# Designing a nanobody against a DUF960 protein

The target is a DUF960 domain-containing protein from Terrisporobacter.

Target sequence: MFDNGNRYISRGINDEIPIDVQIFMWQLIEELKDTIGDADCLQVFTISTVDESENTIRIIHSQEVPEYKKIWIFEASEPCNEEKIFVIDDGSHSTMLLAEEY

Starting nanobody, numbered sequentially along the chain: QVQLQESGGGLVQPGGSLRLSCAASGSLSSNEVMGWYRQVPGKERELVATINGGDSPGFADSARGRFTISRGNAKNTVYLQMNNLKPEDTAVYYCWSKDFSGNGPDTWGQGTQVTVSS

Co-folded model of the target and the binder:
Amino acid sequence: MFDNGNRYISRGINDEIPIDVQIFMWQLIEELKDTIGDADCLQVFTISTVDESENTIRIIHSQEVPEYKKIWIFEASEPCNEEKIFVIDDGSHSTMLLAEEY
Amino acid sequence: QVQLQESGGGLVQPGGSLRLSCAASGSLSSNEVMGWYRQVPGKERELVATINGGDSPGFADSARGRFTISRGNAKNTVYLQMNNLKPEDTAVYYCWSKDFSGNGPDTWGQGTQVTVSS
């Protein structure tokens, strides 16, 4: 699940989320797979602001089954708004989208 | 083919500082992400810090405020500055890299031991 060759993003992600933050979230899914071996088809990311002046954000990465929750700090290259983001694998490809686009 | 060599590990008292270095040899792409993992024996390795080609760092929450990651002027060396070290930071620290543009394999260094003990 979540293989590199079949990754897509929504218009909302393309418009609202800096590319380096997107790449970091894909990297965090790889970290989850390496840590617990089993990725849920729904990955959840919650982005909140730590320091606007340095574009520093907190990313909470979670899945329900098996349960996983990790907190990450990232200094983005551009301002990044607070968002809730899903990454969903349907068996053939995976898509990153804003939770509001679901 | 990228090869990674770590240095800078050692024994330090709690509250102390260490600076780890990772020298990359071979061709690095502009999309290469580099970083540091650590592993305590008997536990899974964990990601500590990353730095992308644009020098944007990311950190595990446990490293927040205590660790910084940076790249040298020539872009082939990555540094992990570790401040206010605690006994729970004791681990083997591995340099790591991956090219996310080309679906390239992970590359790992040999590891450098960090020991924080009074």

Every structure and binding outcome here comes from computation, not measurement.

## CDR2 and the target's aromatic residues

The T50Y variant is predicted to bind far less strongly than the starting design. In the binder's CDR2, T50 only grazes the target's helical F24 and Q27. With tyrosine there, no reliable pose emerges, perhaps because the ring is too bulky for this spot.

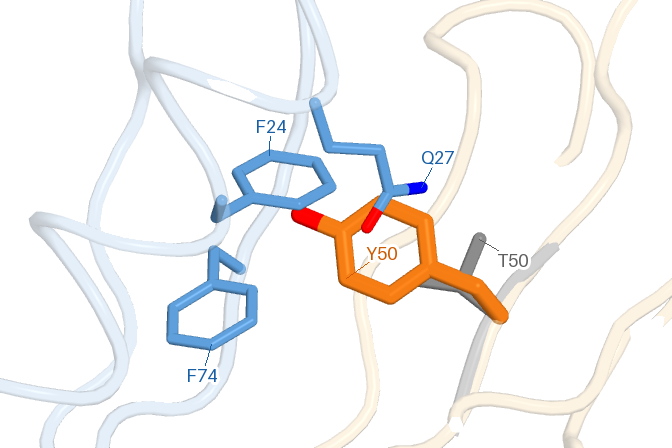
T50Y laid onto the earlier pose near target F24, Q27 and F74, with the old side chain gray, the new one orange and target residues blue. Throughout, dashed lines are the polar contacts of just the one model drawn; the text counts only contacts that most of the models share.

For G58Y, also in CDR2, the predicted binding verdict is worsened. Glycine lightly touches target F24, I73 and F74. An aromatic ring might suit such hydrophobic neighbors, yet the variant has no dependable pose, so contacts cannot explain the loss.

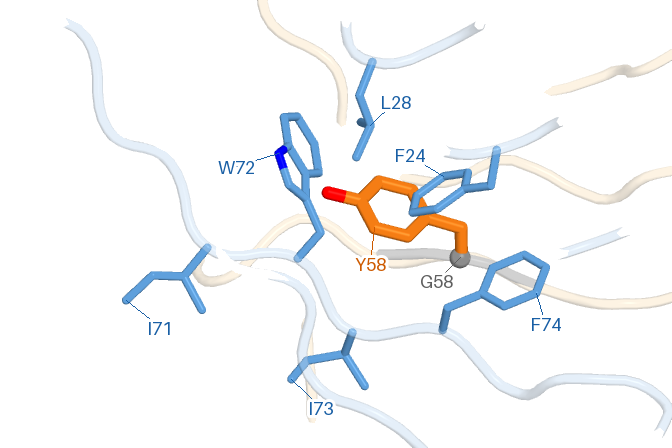
G58Y laid onto the earlier pose near target F24, W72, I73 and F74.

## The CDR3 loop and the CDR2 turn

Scoring places N103W about level with the parent sequence, which is still the starting design. This CDR3 asparagine hydrogen-bonds to target N4, whereas tryptophan packs against target R7, W26 and E30. The exchange seems roughly even, and the edit is not kept.

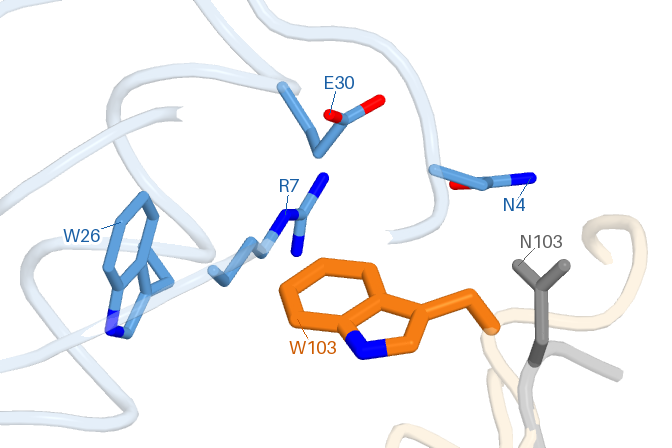
N103W with target N4, R7, W26 and E30.

The S56D variant is expected to bind less strongly. The CDR2 serine hydrogen-bonds to target D20 and rests against F74. Aspartate would put one negative charge beside another, which may be why the complex no longer settles into a clear pose.

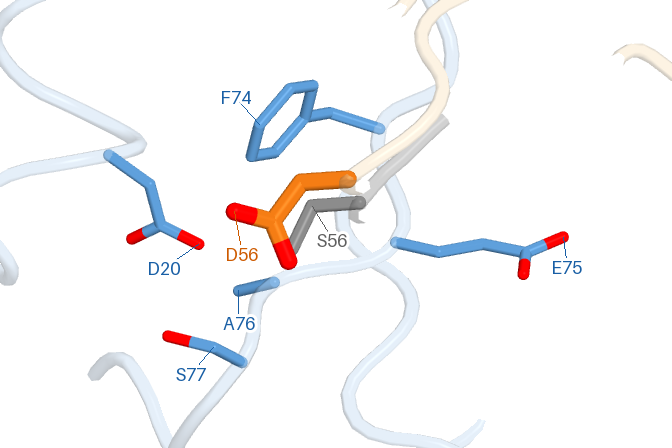
S56D with target D20, F74 and E75.

With S101T and N103G together in CDR3, the predicted verdict is improved. T101 brushes target N4, where serine had no steady contact, while G103 gives up asparagine's hydrogen bond to it. Binder K98 gains a salt bridge with target E30, suggesting that the loop sits more favorably. Neither edit can be credited alone, and both enter the parent sequence.

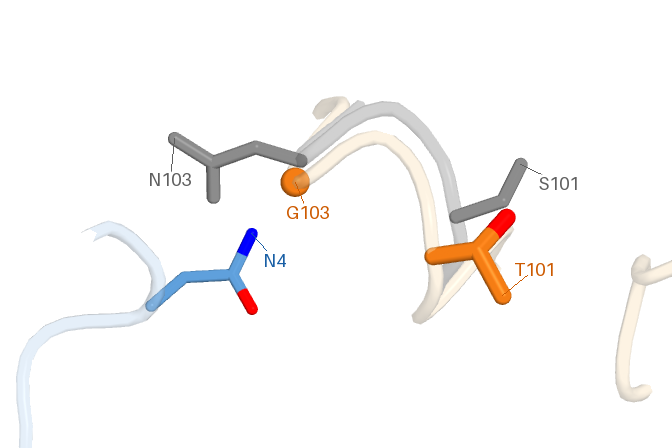
S101T and N103G with target N4.

Scoring puts S56Y with F100K far below the new parent sequence. Binder S56 hydrogen-bonds to target D20 and the backbone of E75, while F100 in CDR3 lies against target Q27 and E30. The variant has no trustworthy pose. Crowding at 56, loss of the ring at 100, or both could be responsible.

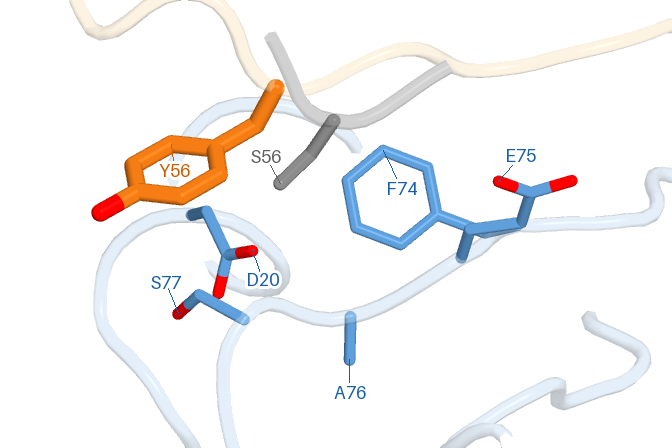
S56Y with target D20, F74 and E75.

The variant carrying F100V and G103S is predicted to bind far less strongly. No convincing pose remains. Valine offers less surface than phenylalanine to target Q27 and E30, and serine restricts a flexible glycine position near target N4, but their effects cannot be separated.

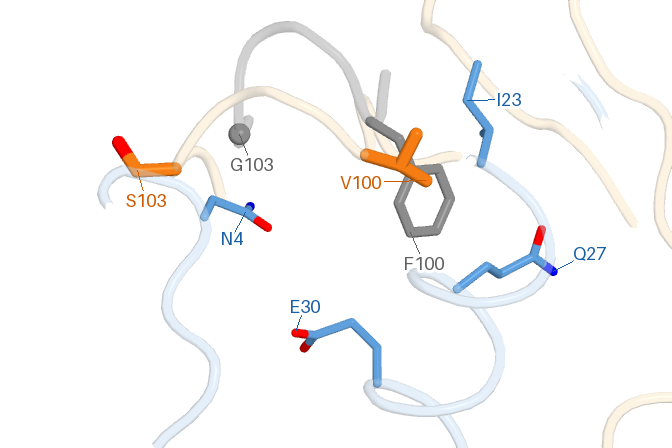
F100V and G103S with target N4, I23, Q27 and E30.

## The target's strand edge and the surrounding loops

For P57R in CDR2, the predicted verdict is greatly improved. Like proline, arginine packs against target E75 and shares a backbone hydrogen bond with it, but it also adds a salt bridge. Binder S56 now packs against target D20, and F100 against target I23. Complementing the charge while preserving the backbone pairing plausibly explains the gain, and R57 joins the parent sequence.

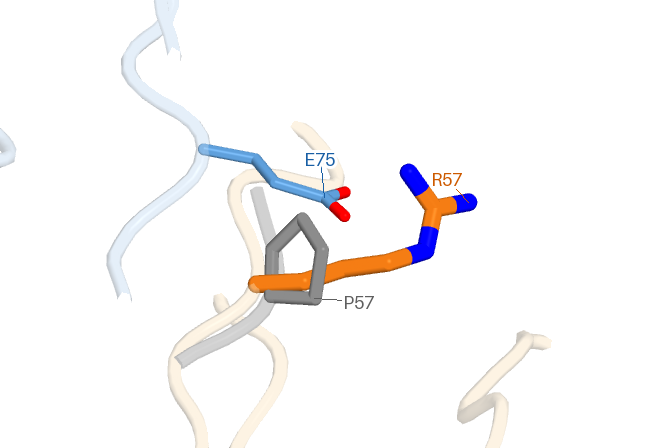
P57R with target E75.

Scoring leaves E32Q roughly level with the parent sequence. Neither side chain at this CDR1 position holds a steady target contact, so removing the charge seems to matter little. E32 stays.

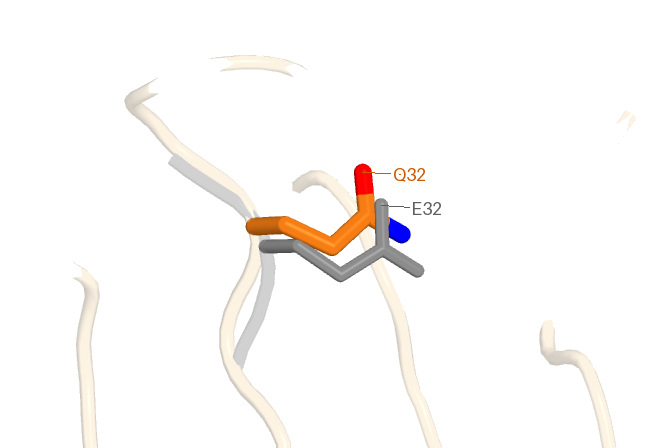
E32Q, with no target residue close enough to draw.

The N52S variant is expected to bind about as strongly as the parent sequence. The CDR2 asparagine only skims target D20, and the shorter serine makes no lasting contact. Little appears to be at stake in this pose, and N52 stays.

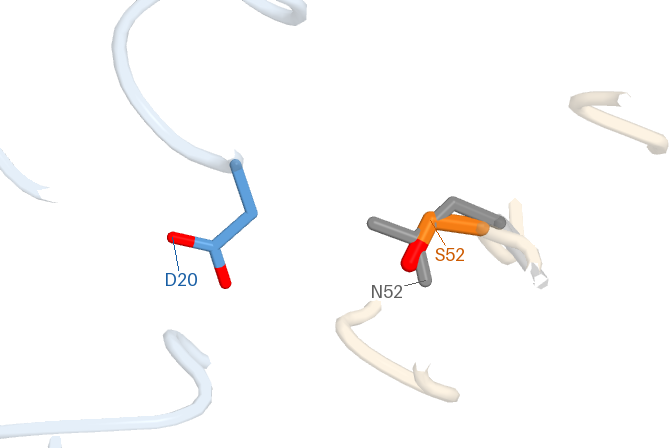
N52S with target D20.

With G58P and W96L together, the predicted verdict is much worse. Binder G58 lies near target F24, I73 and F74, and W96 in CDR3 leans on target Q27. The variant cannot be placed reliably. Proline might distort the backbone beside the target strand, though the leucine could also contribute.

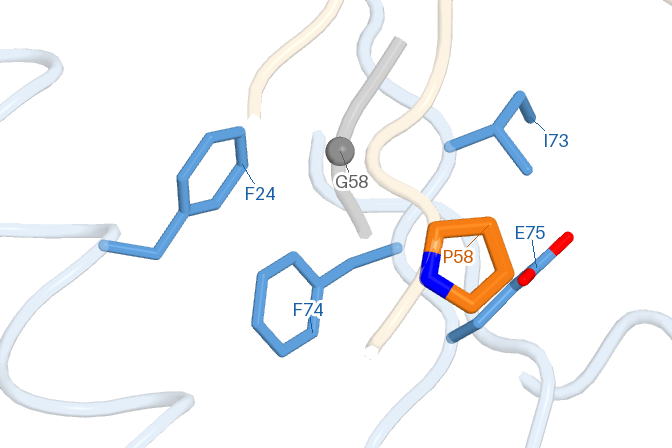
G58P laid onto the earlier pose near target F24, I73, F74 and E75.

Scoring ranks F59I below the parent sequence. Both residues at this CDR2 position form the same backbone hydrogen bond with target I73, so the contacts leave the decline unexplained.

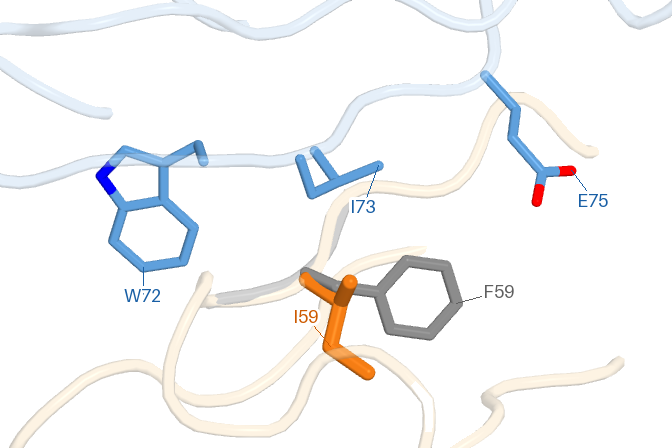
F59I with target W72, I73 and E75.

The variant combining D55G and G102P is predicted to bind less strongly. Binder position 55 in CDR2 has no steady contact before or after, and P102 in CDR3 gains only a faint touch on target G5. Altered loop flexibility is a possible cause, but this pair does not show which edit matters.

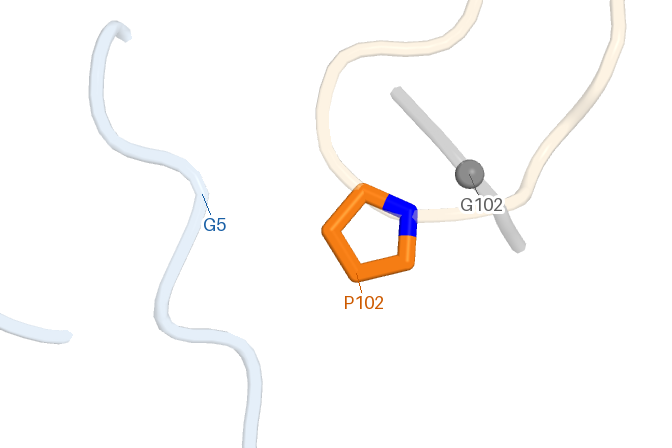
G102P near target G5, with the old binder laid onto the new pose.

## CDR3 against the target's helix

For W96H with D106T, the predicted verdict is improved. Histidine touches target Q27 more lightly than tryptophan does, position 106 has no steady contact either way, and binder F100 loses its packing against target I23. These contacts do not account for the gain. Removing a negative charge near the acidic target might help, but neither edit is tested alone. Both are carried forward.

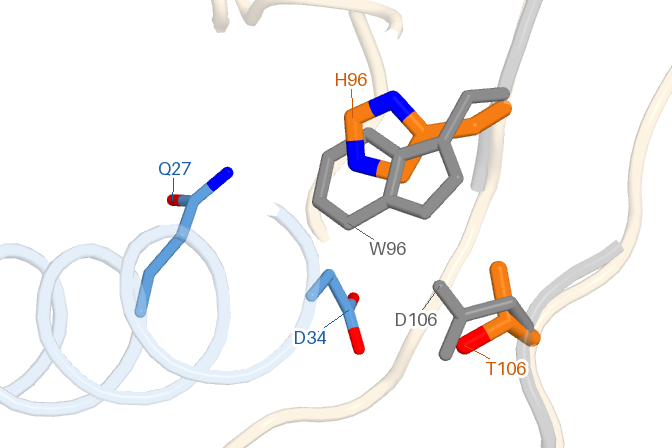
W96H and D106T with target Q27 and D34.

Scoring places F100I below the parent sequence. Isoleucine packs against target I23 but gives up phenylalanine's contacts with Q27 and E30. In the binder's framework, E44 loses contact with target T35, and L47 loses a backbone hydrogen bond to target E31. The broad ring seems to fit this helix better than a branched chain.

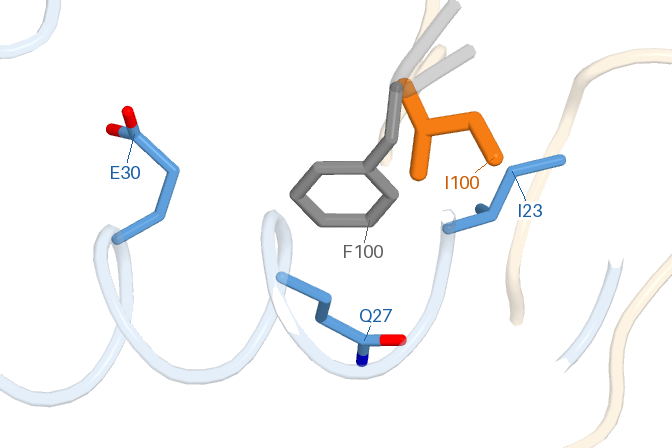
F100I with target I23, Q27 and E30.

## CDR2 between helix and strand

The G58W variant is predicted to bind more strongly. Where glycine makes only glancing contact, tryptophan packs against target F24, W72 and F74. The pose shifts: binder N31 reaches target I23, and N52 hydrogen-bonds to the backbone of target D20. Meanwhile binder E44 loses target T35, and L47 loses its packing on target W72 and its hydrogen bond to E31.

Aromatic packing plausibly outweighs these losses, and W58 enters the parent sequence. Tyrosine fared worse here in an earlier parent, so the benefit may depend on tryptophan's shape or on the intervening edits.

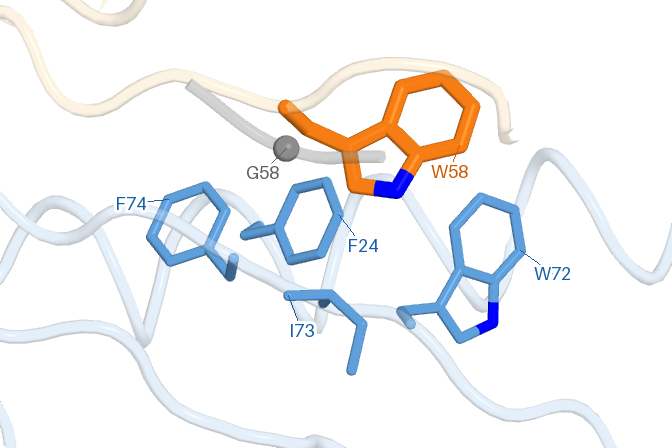
G58W with target F24, W72, I73 and F74.

For D55G alone, the predicted verdict is steady. Aspartate and glycine both graze target D20 and S77. The salt bridge from binder R57 to target E75, absent from the current parent, returns without a clear benefit, and D55 stays. This hints that G102P caused the earlier pair's decline, although the parent sequence has since changed.

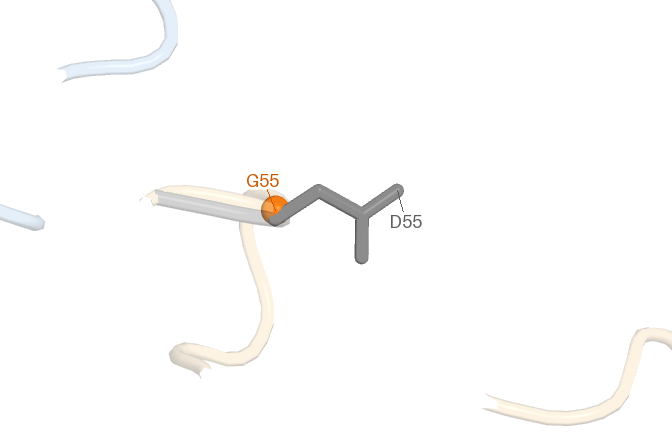
D55G, with no target residue close enough to draw.

Scoring puts S56R with G102N far below the parent sequence. Binder S56 now hydrogen-bonds to target D20 and S77 and nestles against F74 and A76, while G102 skims target G5 and R7. No credible pose survives. Arginine may be too large for the serine's niche despite complementing D20 in charge, though N102 may share the blame.

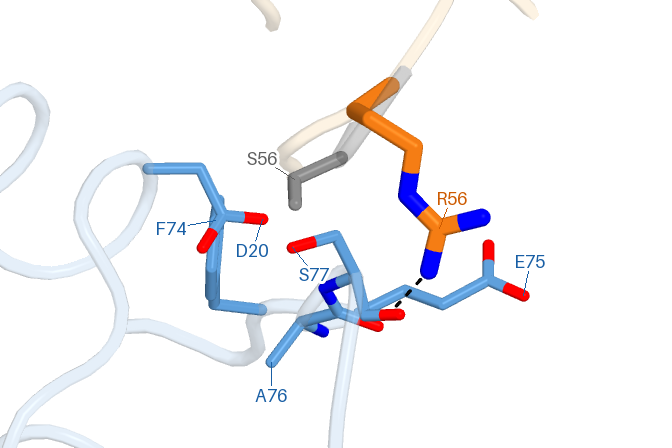
S56R with target D20, F74, A76 and S77.

## The whole interface

The best design overall carries P57R, G58W, W96H, S101T, N103G and D106T. It has a confidently modelled interface and is predicted to bind far more strongly than the start.

Final sequence: QVQLQESGGGLVQPGGSLRLSCAASGSLSSNEVMGWYRQVPGKERELVATINGGDSRWFADSARGRFTISRGNAKNTVYLQMNNLKPEDTAVYYCHSKDFTGGGPTTWGQGTQVTVSS

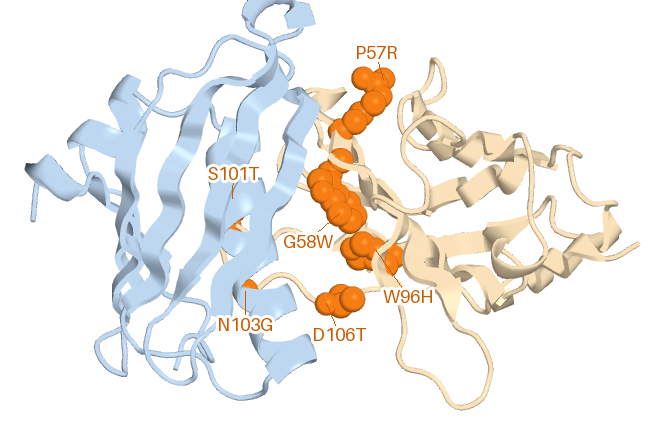
The final complex, with the target pale blue, the binder pale orange and side chains that differ from the start as orange spheres.

The predictions favor a CDR2 that combines polar contacts with aromatic packing. Binder position 56 suits a small serine that hydrogen-bonds to target D20 and S77, supported by N52 and G54. Position 57 favors arginine beside target E75, although the final model retains only their backbone hydrogen bond. Tryptophan at 58 meets target F24, W72 and F74, and phenylalanine is preferred to isoleucine at 59.

In CDR3, the predictions favor an aromatic F100 against target I23, W26, Q27 and E30, with a positive K98 paired to E30. Binder N31 and T101 add packing on target I23, while framework Y37 and L47 hold target E31.

The predictions disfavor tyrosine at binder positions 50 and 58, aspartate at 56 and isoleucine at 100. Bulky residues at 56, other replacements for F100, and substitutions of G102 also look risky, though that evidence comes only from paired edits.